Student: How does a nanobody grip a face made mostly of β-strands, where exposed hydrophobic side chains lie among polar groups that need partners if buried? The target is the chloroplast ATP synthase epsilon chain of Chara vulgaris.

Target: MTLNLRIMAPNRIVWNSQTEQIILSTNSGQIGVLKDHTPLLTALDIGVIKIRIDSKWTTMALMGGFAMIDSNQVTILVNEAEEGNQIDLKNAQENFQLTQQSLLQAKSKKQIIEAKLAFKRAKARLEAISMIS

Starting nanobody: EVQLVESGGGLVQPGRSLTLSCAASGFTVGSSFMGWYRQAPGKQRELVAAIASGFIYYADSVKGRFTISRDNAKNSIYLQMNSLRPEDTALYYCARVVQTRSRPAYYVWGQGTQVTVSS

Backbone model:
Amino acid sequence: MTLNLRIMAPNRIVWNSQTEQIILSTNSGQIGVLKDHTPLLTALDIGVIKIRIDSKWTTMALMGGFAMIDSNQVTILVNEAEEGNQIDLKNAQENFQLTQQSLLQAKSKKQIIEAKLAFKRAKARLEAISMIS
Amino acid sequence: EVQLVESGGGLVQPGRSLTLSCAASGFTVGSSFMGWYRQAPGKQRELVAAIASGFIYYADSVKGRFTISRDNAKNSIYLQMNSLRPEDTALYYCARVVQTRSRPAYYVWGQGTQVTVSS
Repeated sequence: MTLNLRIMAPNRIVWNSQTEQIILSTNSGQIGVLKDHTPLLTALDIGVIKIRIDSKWTTMALMGGFAMIDSNQVTILVNEAEEGNQIDLKNAQENFQLTQQSLLQAKSKKQIIEAKLAFKRAKARLEAISMIS
Repeated sequence: EVQLVESGGGLVQPGRSLTLSCAASGFTVGSSFMGWYRQAPGKQRELVAAIASGFIYYADSVKGRFTISRDNAKNSIYLQMNSLRPEDTALYYCARVVQTRSRPAYYVWGQGTQVTVSS
């Protein structure tokens, strides 16, 4: 018995599969979702979703969103998502380093907020690559 | 019949405010995921703000400037847009996501209301 997972951007279906388990990143921490999870409606943080299919984990970087869980249907609403296995490692490492530098150099309140967001997004992309397996 | 009708768009100068309204019929907004989306010229449609149950979401680009609210008595949601910037120029859509036990989730969209921010 499995979950039916659908990850949707406004104009396309990003992911659609039956899955055994999902691990979500919310603002209050990680949530594990298995078969027959109670209904849940929550905002998602910038981070990684882990998806277990046939005892193997797949990862995606999500740049925030919303999760709706009910009756083994899991719907994830996102603006941006990237599969870990489709992310260019070199590009992700370079971007992470650049965002780290920007964060260290940010001085104004606005610059700090923007730099923290860029860093968080870059970190999520790297984590999505490193958590594959 | 489910319908979403947006209103309140217009042409405004940078730094000004607008309030968008979305009147819903055929369902109760209080029990649904309701979102404001926008599509700028040449860009993909994006979620700007959402309200569902006890949770509110804002895209990072609008946090602190935009406020979503719900009025269950009027079966409507609103988007208060303060400190508007030229990059907020877009067609703004009200949306609902329908999820049932037997069918995959899908969007229901309004027709959109245009917001143009320019000097």

Tutor: It has to combine close packing with well-placed hydrogen bonds. Every structure and binding outcome here is computed, not measured. Numbering runs sequentially along each chain, without an antibody scheme.

Initially, the binder's CDR loops cover target L41, F66, M68 and L77, and CDR3 forms hydrogen bonds with partners including target R6 and T75. Framework residues gather around target P10. Mutations are always in the binder, and each design is compared with the template, the best design so far.

Student: What does A52W+P104W do? A52 in CDR2 touches target L41 and F66, and P104 in CDR3 rests against target R6.

Tutor: It is predicted to bind much more weakly. W52 adds target M68, and W104 adds target N4, L5 and N16. These extra contacts don't explain the loss, though the bulky rings may fit poorly.

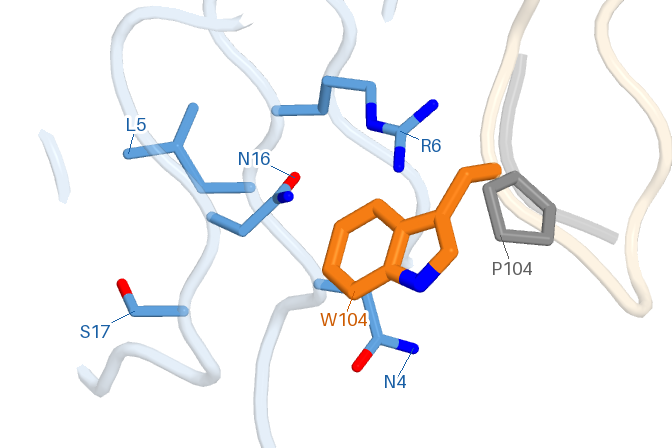
P104W beside target N4, L5, R6 and N16, with the old side chain gray, the new one orange and target residues blue. Dashes in these pictures mark polar contacts in a single prediction; a bond that most other predictions lack is treated as absent in the text.

Student: And G54S+F55Y+Y107L? In CDR2, G54 has no consistent contact and F55 lies on target L41, T42 and F66; in CDR3, Y107 covers target M8 and P10.

Tutor: Predicted binding is greatly reduced. The nanobody cannot be placed reliably, so there are no new contacts to interpret.

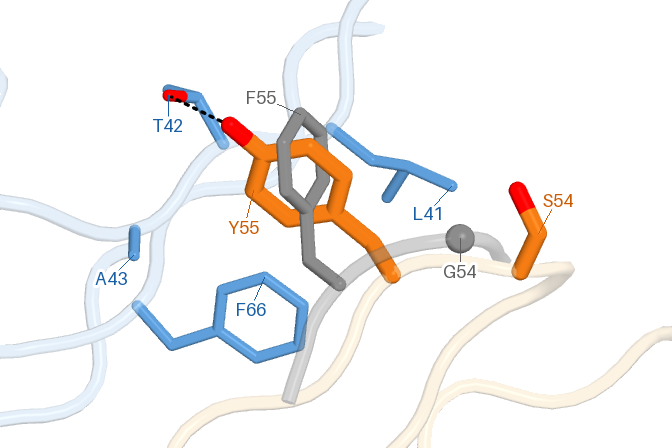
F55Y and G54S with target L41, T42, A43 and F66.

Student: What about F55L+Y107L, putting leucine at both of those aromatic contacts?

Tutor: This is predicted to be strongly deleterious, again with an uncertain binding mode. Hydrophobicity alone apparently isn't enough, but either mutation could be responsible.

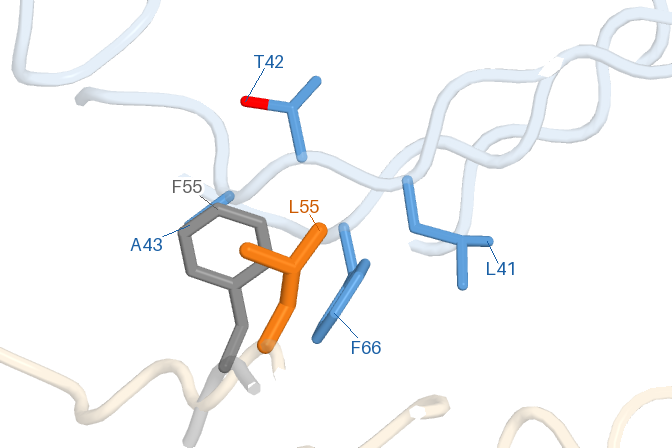
F55L near target L41, T42, A43 and F66.

Student: How does F33V+Q99N fare? F33 in CDR1 touches target F66, M68 and L77. Q99 in CDR3 contacts target Q73 and hydrogen-bonds to target T75 and the M68 backbone.

Tutor: It is expected to reduce affinity. V33 loses target L77, N99 keeps only target T75, and binder A105 loses its backbone bond to target R6. The shorter side chains may lack reach in this setting.

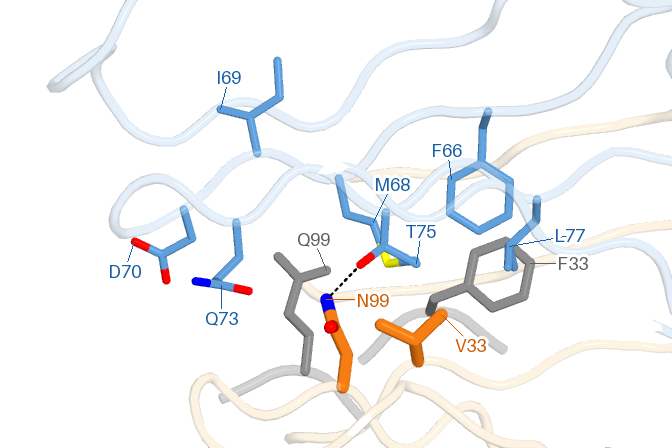
Q99N and F33V with target F66, M68, Q73, T75 and L77.

Student: Suppose the rings on target M68, L41 and P10 change together, as F33L+F55W+Y107H?

Tutor: That is predicted to impair binding severely. No dependable complex emerges, and the three effects can't be separated.

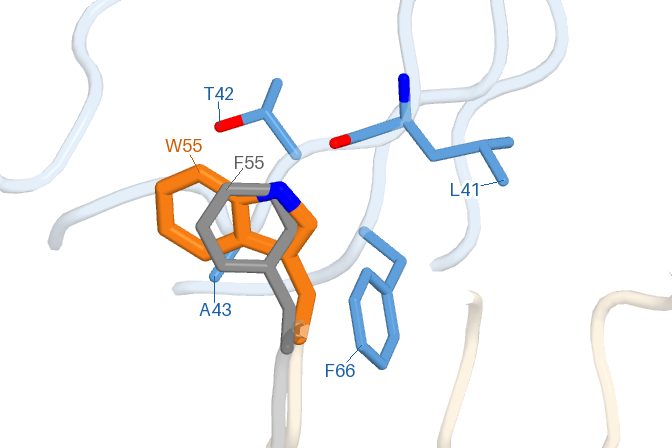
F55W alongside target L41, T42, A43 and F66.

Student: What of V97K+Y106F in CDR3? V97 sits against target M68 and L77, while Y106 only grazes target M8.

Tutor: Predicted binding falls sharply, leaving the interface unresolved. Burying a lysine charge among hydrophobic residues is a plausible cause, although Y106F may contribute.

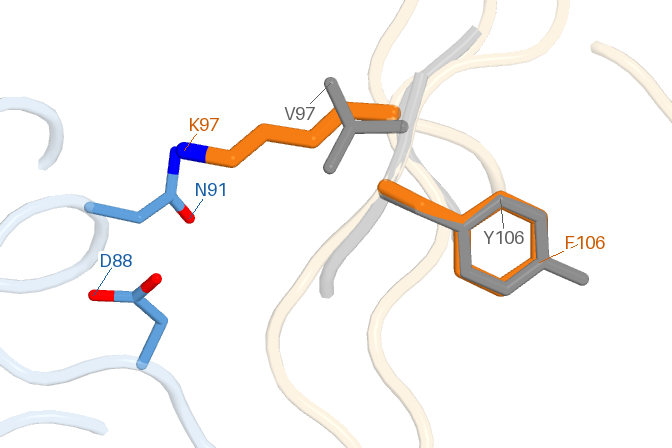
V97K and Y106F with target D88 and N91, the old binder overlaid on the new pose.

Student: And F33I+Q99L+Y107L? These replace the rings on target M68 and P10 and the glutamine bonded to target T75.

Tutor: The design is predicted to bind far more weakly, with no trustworthy placement. Leucine cannot make glutamine's side-chain hydrogen bonds, which may be part of the cost.

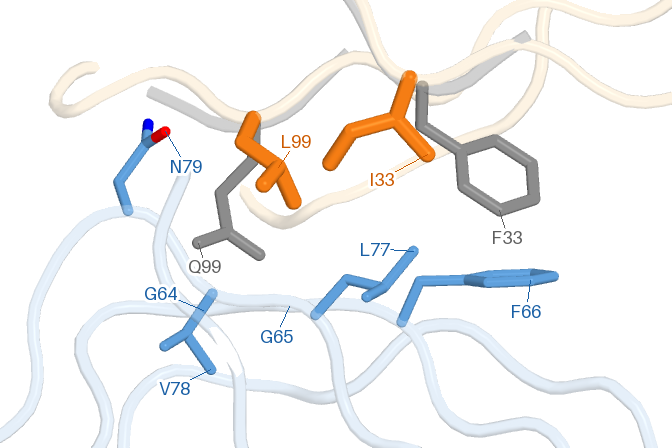
Q99L and F33I with target G65, F66, L77 and N79, the old binder overlaid on the new pose.

Student: What happens with F55R+P104I, changing the ring on target L41, T42 and F66 and the proline on target R6?

Tutor: It is predicted to bind more tightly and becomes the template. R55 still lies against target L41 and F66 and adds a hydrogen bond to the L41 backbone, while I104 only brushes target R6. Arginine's long stem and polar tip probably suit this mixed surface, though its effect isn't isolated.

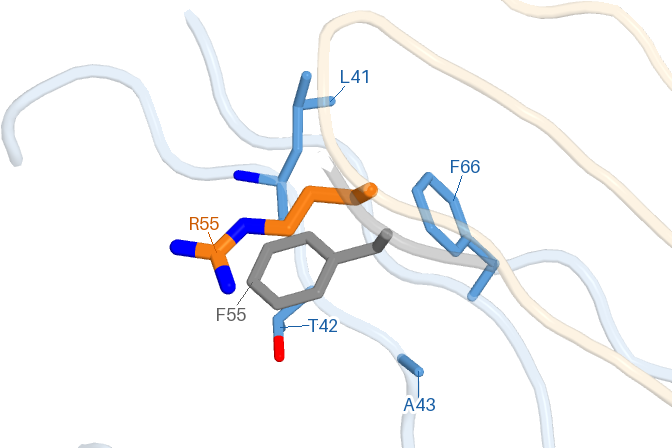
F55R beside target L41, T42, A43 and F66.

Student: From there, what does R55Y+Y106K do? R55 has that backbone bond, and Y106 skims target M8.

Tutor: It is expected to reduce affinity greatly, and the binding mode is uncertain. Losing arginine's interactions may matter, as may the new charge in CDR3.

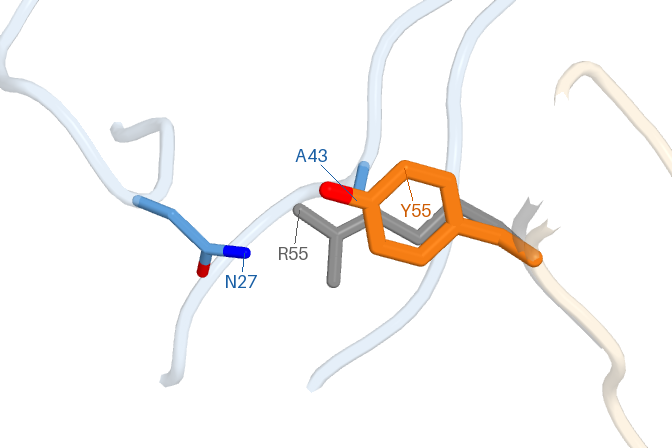
R55Y with target N27 and A43, the old binder overlaid on the new pose.

Student: And R55L+A105G? R55 bonds to target L41; A105 touches target T75 and bonds through its backbone to target R6.

Tutor: This is predicted to be highly deleterious, without a credible docked structure. Leucine lacks arginine's polar tip and glycine can loosen a loop, so either might contribute.

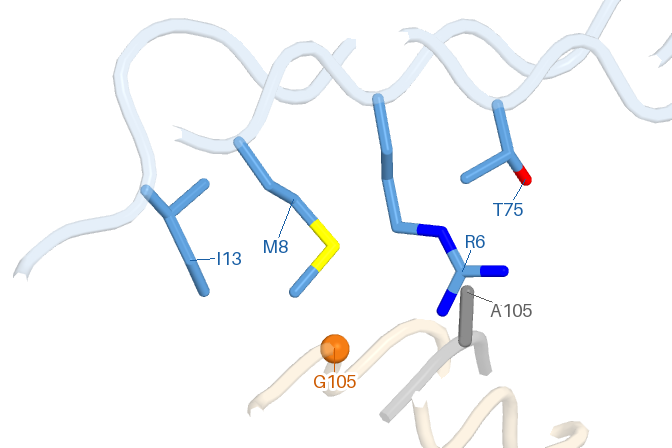
A105G near target R6, M8, I13 and T75.

Student: How about F33V+I56T+A105G? F33 covers target F66, M68 and L77, I56 in CDR2 grazes target A43, and A105 holds target R6.

Tutor: Predicted binding is improved, and all three enter the template. V33 keeps only target M68, and T56 and G105 make faint contacts. However, binder A50 now meets target F66, and the backbones of binder T100 and R103 bond to target R6. Smaller residues may let the loops settle differently. F33V and A105G each appear in an earlier losing design, so context seems to matter.

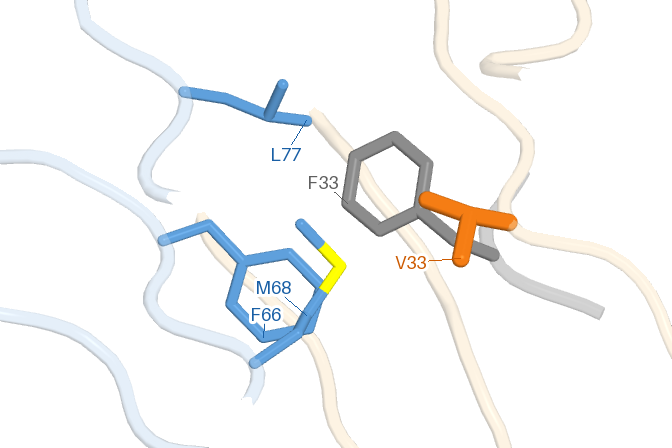
F33V with target F66, M68 and L77.

Student: What follows from T56L+Y57F in CDR2? T56 lightly touches target A43 and F66, and Y57 lies over target G65 and F66.

Tutor: The pair is predicted to impair binding. L56 remains peripheral and F57 adds target G64, but binder T100 and Y107 lose hydrogen bonds to target R6 and A9, respectively. Those CDR3 losses may outweigh the added packing.

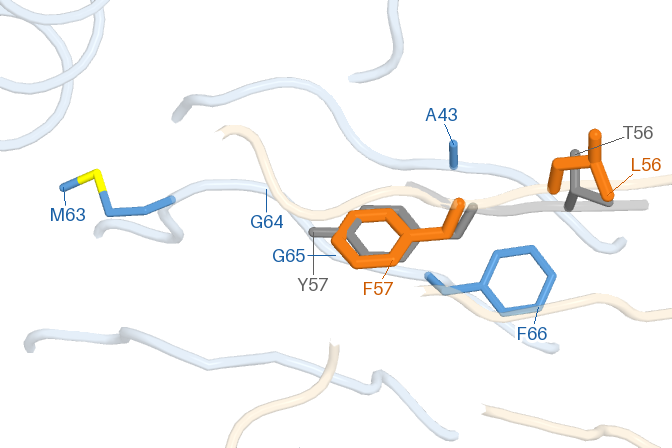
Y57F and T56L beside target A43, G64, G65 and F66.

Student: And Q99Y+G105S? Q99 bonds to target T75, while G105 has only glancing contact with target R6, M8 and I13.

Tutor: Predicted binding is reduced. Y99 rests on target M68, and S105 bonds to target R6 and T75. Yet binder T100 loses its bond to target R6, and binder A52 and R55 lose packing against target L41. The new bonds seem to be a poor trade.

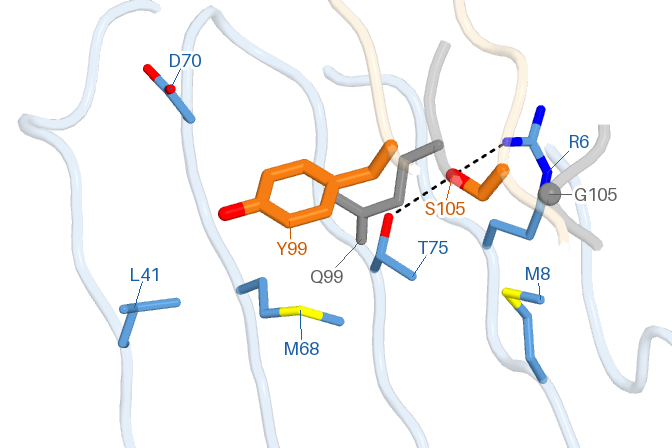
Q99Y and G105S with target R6, M8, M68 and T75.

Student: What about Y57A+S102K? Y57 covers target G65 and F66; S102 in CDR3 has no lasting contact.

Tutor: This is predicted to be slightly beneficial and becomes the template. The nanobody shifts: A57 meets target L41, T42 and F66, and framework L47 gains target G65, F66 and V78, while binder A52 loses its packing. K102 stays unengaged. Removing the ring may let the framework approach, though a charge effect is possible too.

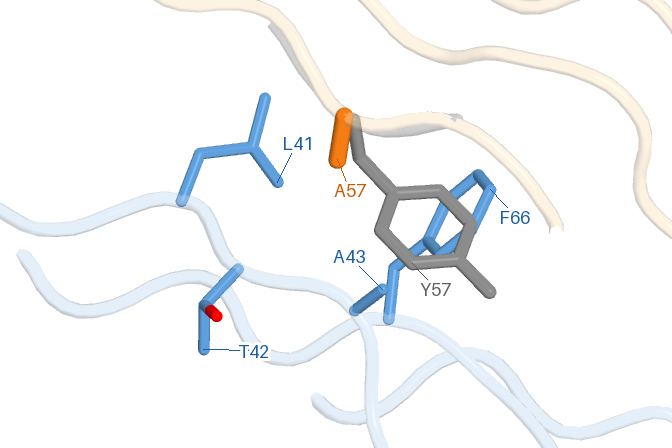
Y57A with target L41, T42, A43 and F66, the old binder overlaid on the new pose.

Student: How does A57Y+Y58W+Y107I compare? A57 has those contacts, Y58 brushes target A43 and F66, and Y107 covers target M8, A9 and P10.

Tutor: It is predicted to bind more weakly. The pose moves again, with Y57 on target G64 and G65, W58 disengaged and I107 on target M8 alone. Binder L47 loses target G65, F66 and L77, consistent with a ring at 57 holding the framework away.

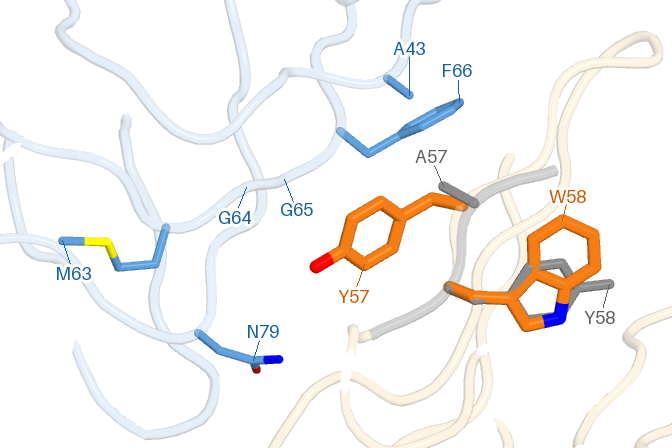
A57Y and Y58W with target A43, G64, G65 and F66, the old binder overlaid on the new pose.

Student: And I104P+Y107L? I104 hardly reaches target R6 and N16, and Y107 lies across target M8, A9 and P10.

Tutor: It is expected to enhance affinity slightly, and both are kept. The restored proline meets target I13, and L107 retains target M8 and P10. Proline may steady the loop. Despite the earlier losses involving Y107L, position 107 apparently needs no ring in this template.

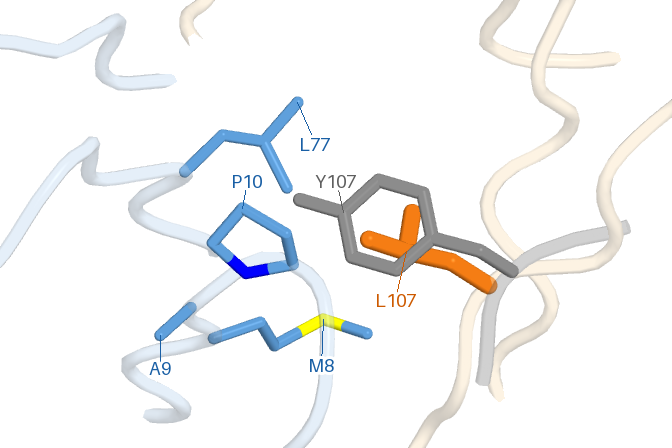
Y107L near target M8, A9, P10 and L77.

Student: Which design is best overall?

Tutor: That one, which carries F33V+F55R+I56T+Y57A+S102K+A105G+Y107L. It is predicted to bind far more tightly than the start, with a confidently modelled interface.

Final nanobody: EVQLVESGGGLVQPGRSLTLSCAASGFTVGSSVMGWYRQAPGKQRELVAAIASGRTAYADSVKGRFTISRDNAKNSIYLQMNSLRPEDTALYYCARVVQTRKRPGYLVWGQGTQVTVSS

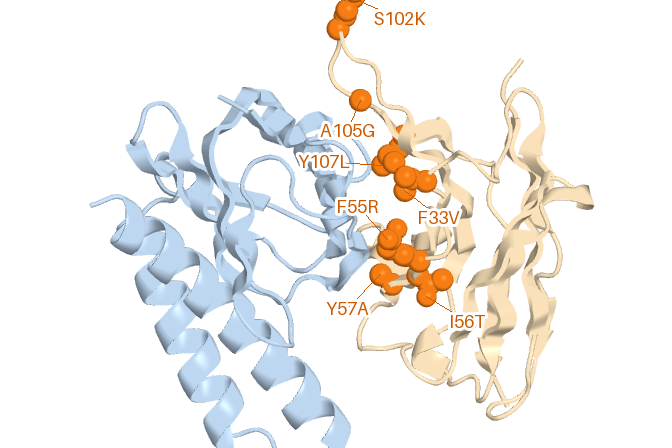
The final complex, with the target pale blue, the binder pale orange and side chains that differ from the start as orange spheres.

Student: So what does this target want from a binder?

Tutor: The predictions favor compact hydrophobic packing shared between loops and framework. Binder L47, A50 and a small residue at 57 cover target F66, binder V33 meets target M68, and binder V97 meets target M8 and L77. Binder Y37, R45, L107 and W109 surround target P10.

They also favor arginine at binder position 55, which ends up lying along target P39 to L41, and glutamine at 99 to bond with target T75. With glycine at 105, CDR3 offers the backbones of T100 and R103 to target R6.

They argue against tryptophan at binder position 52, lysine at 97, replacing Q99, and tyrosine, leucine or tryptophan at 55. Since every design changes several residues, these preferences are inferences from combinations. Here, additional contacts are a poor guide to predicted affinity, and smaller side chains can accompany a better overall fit.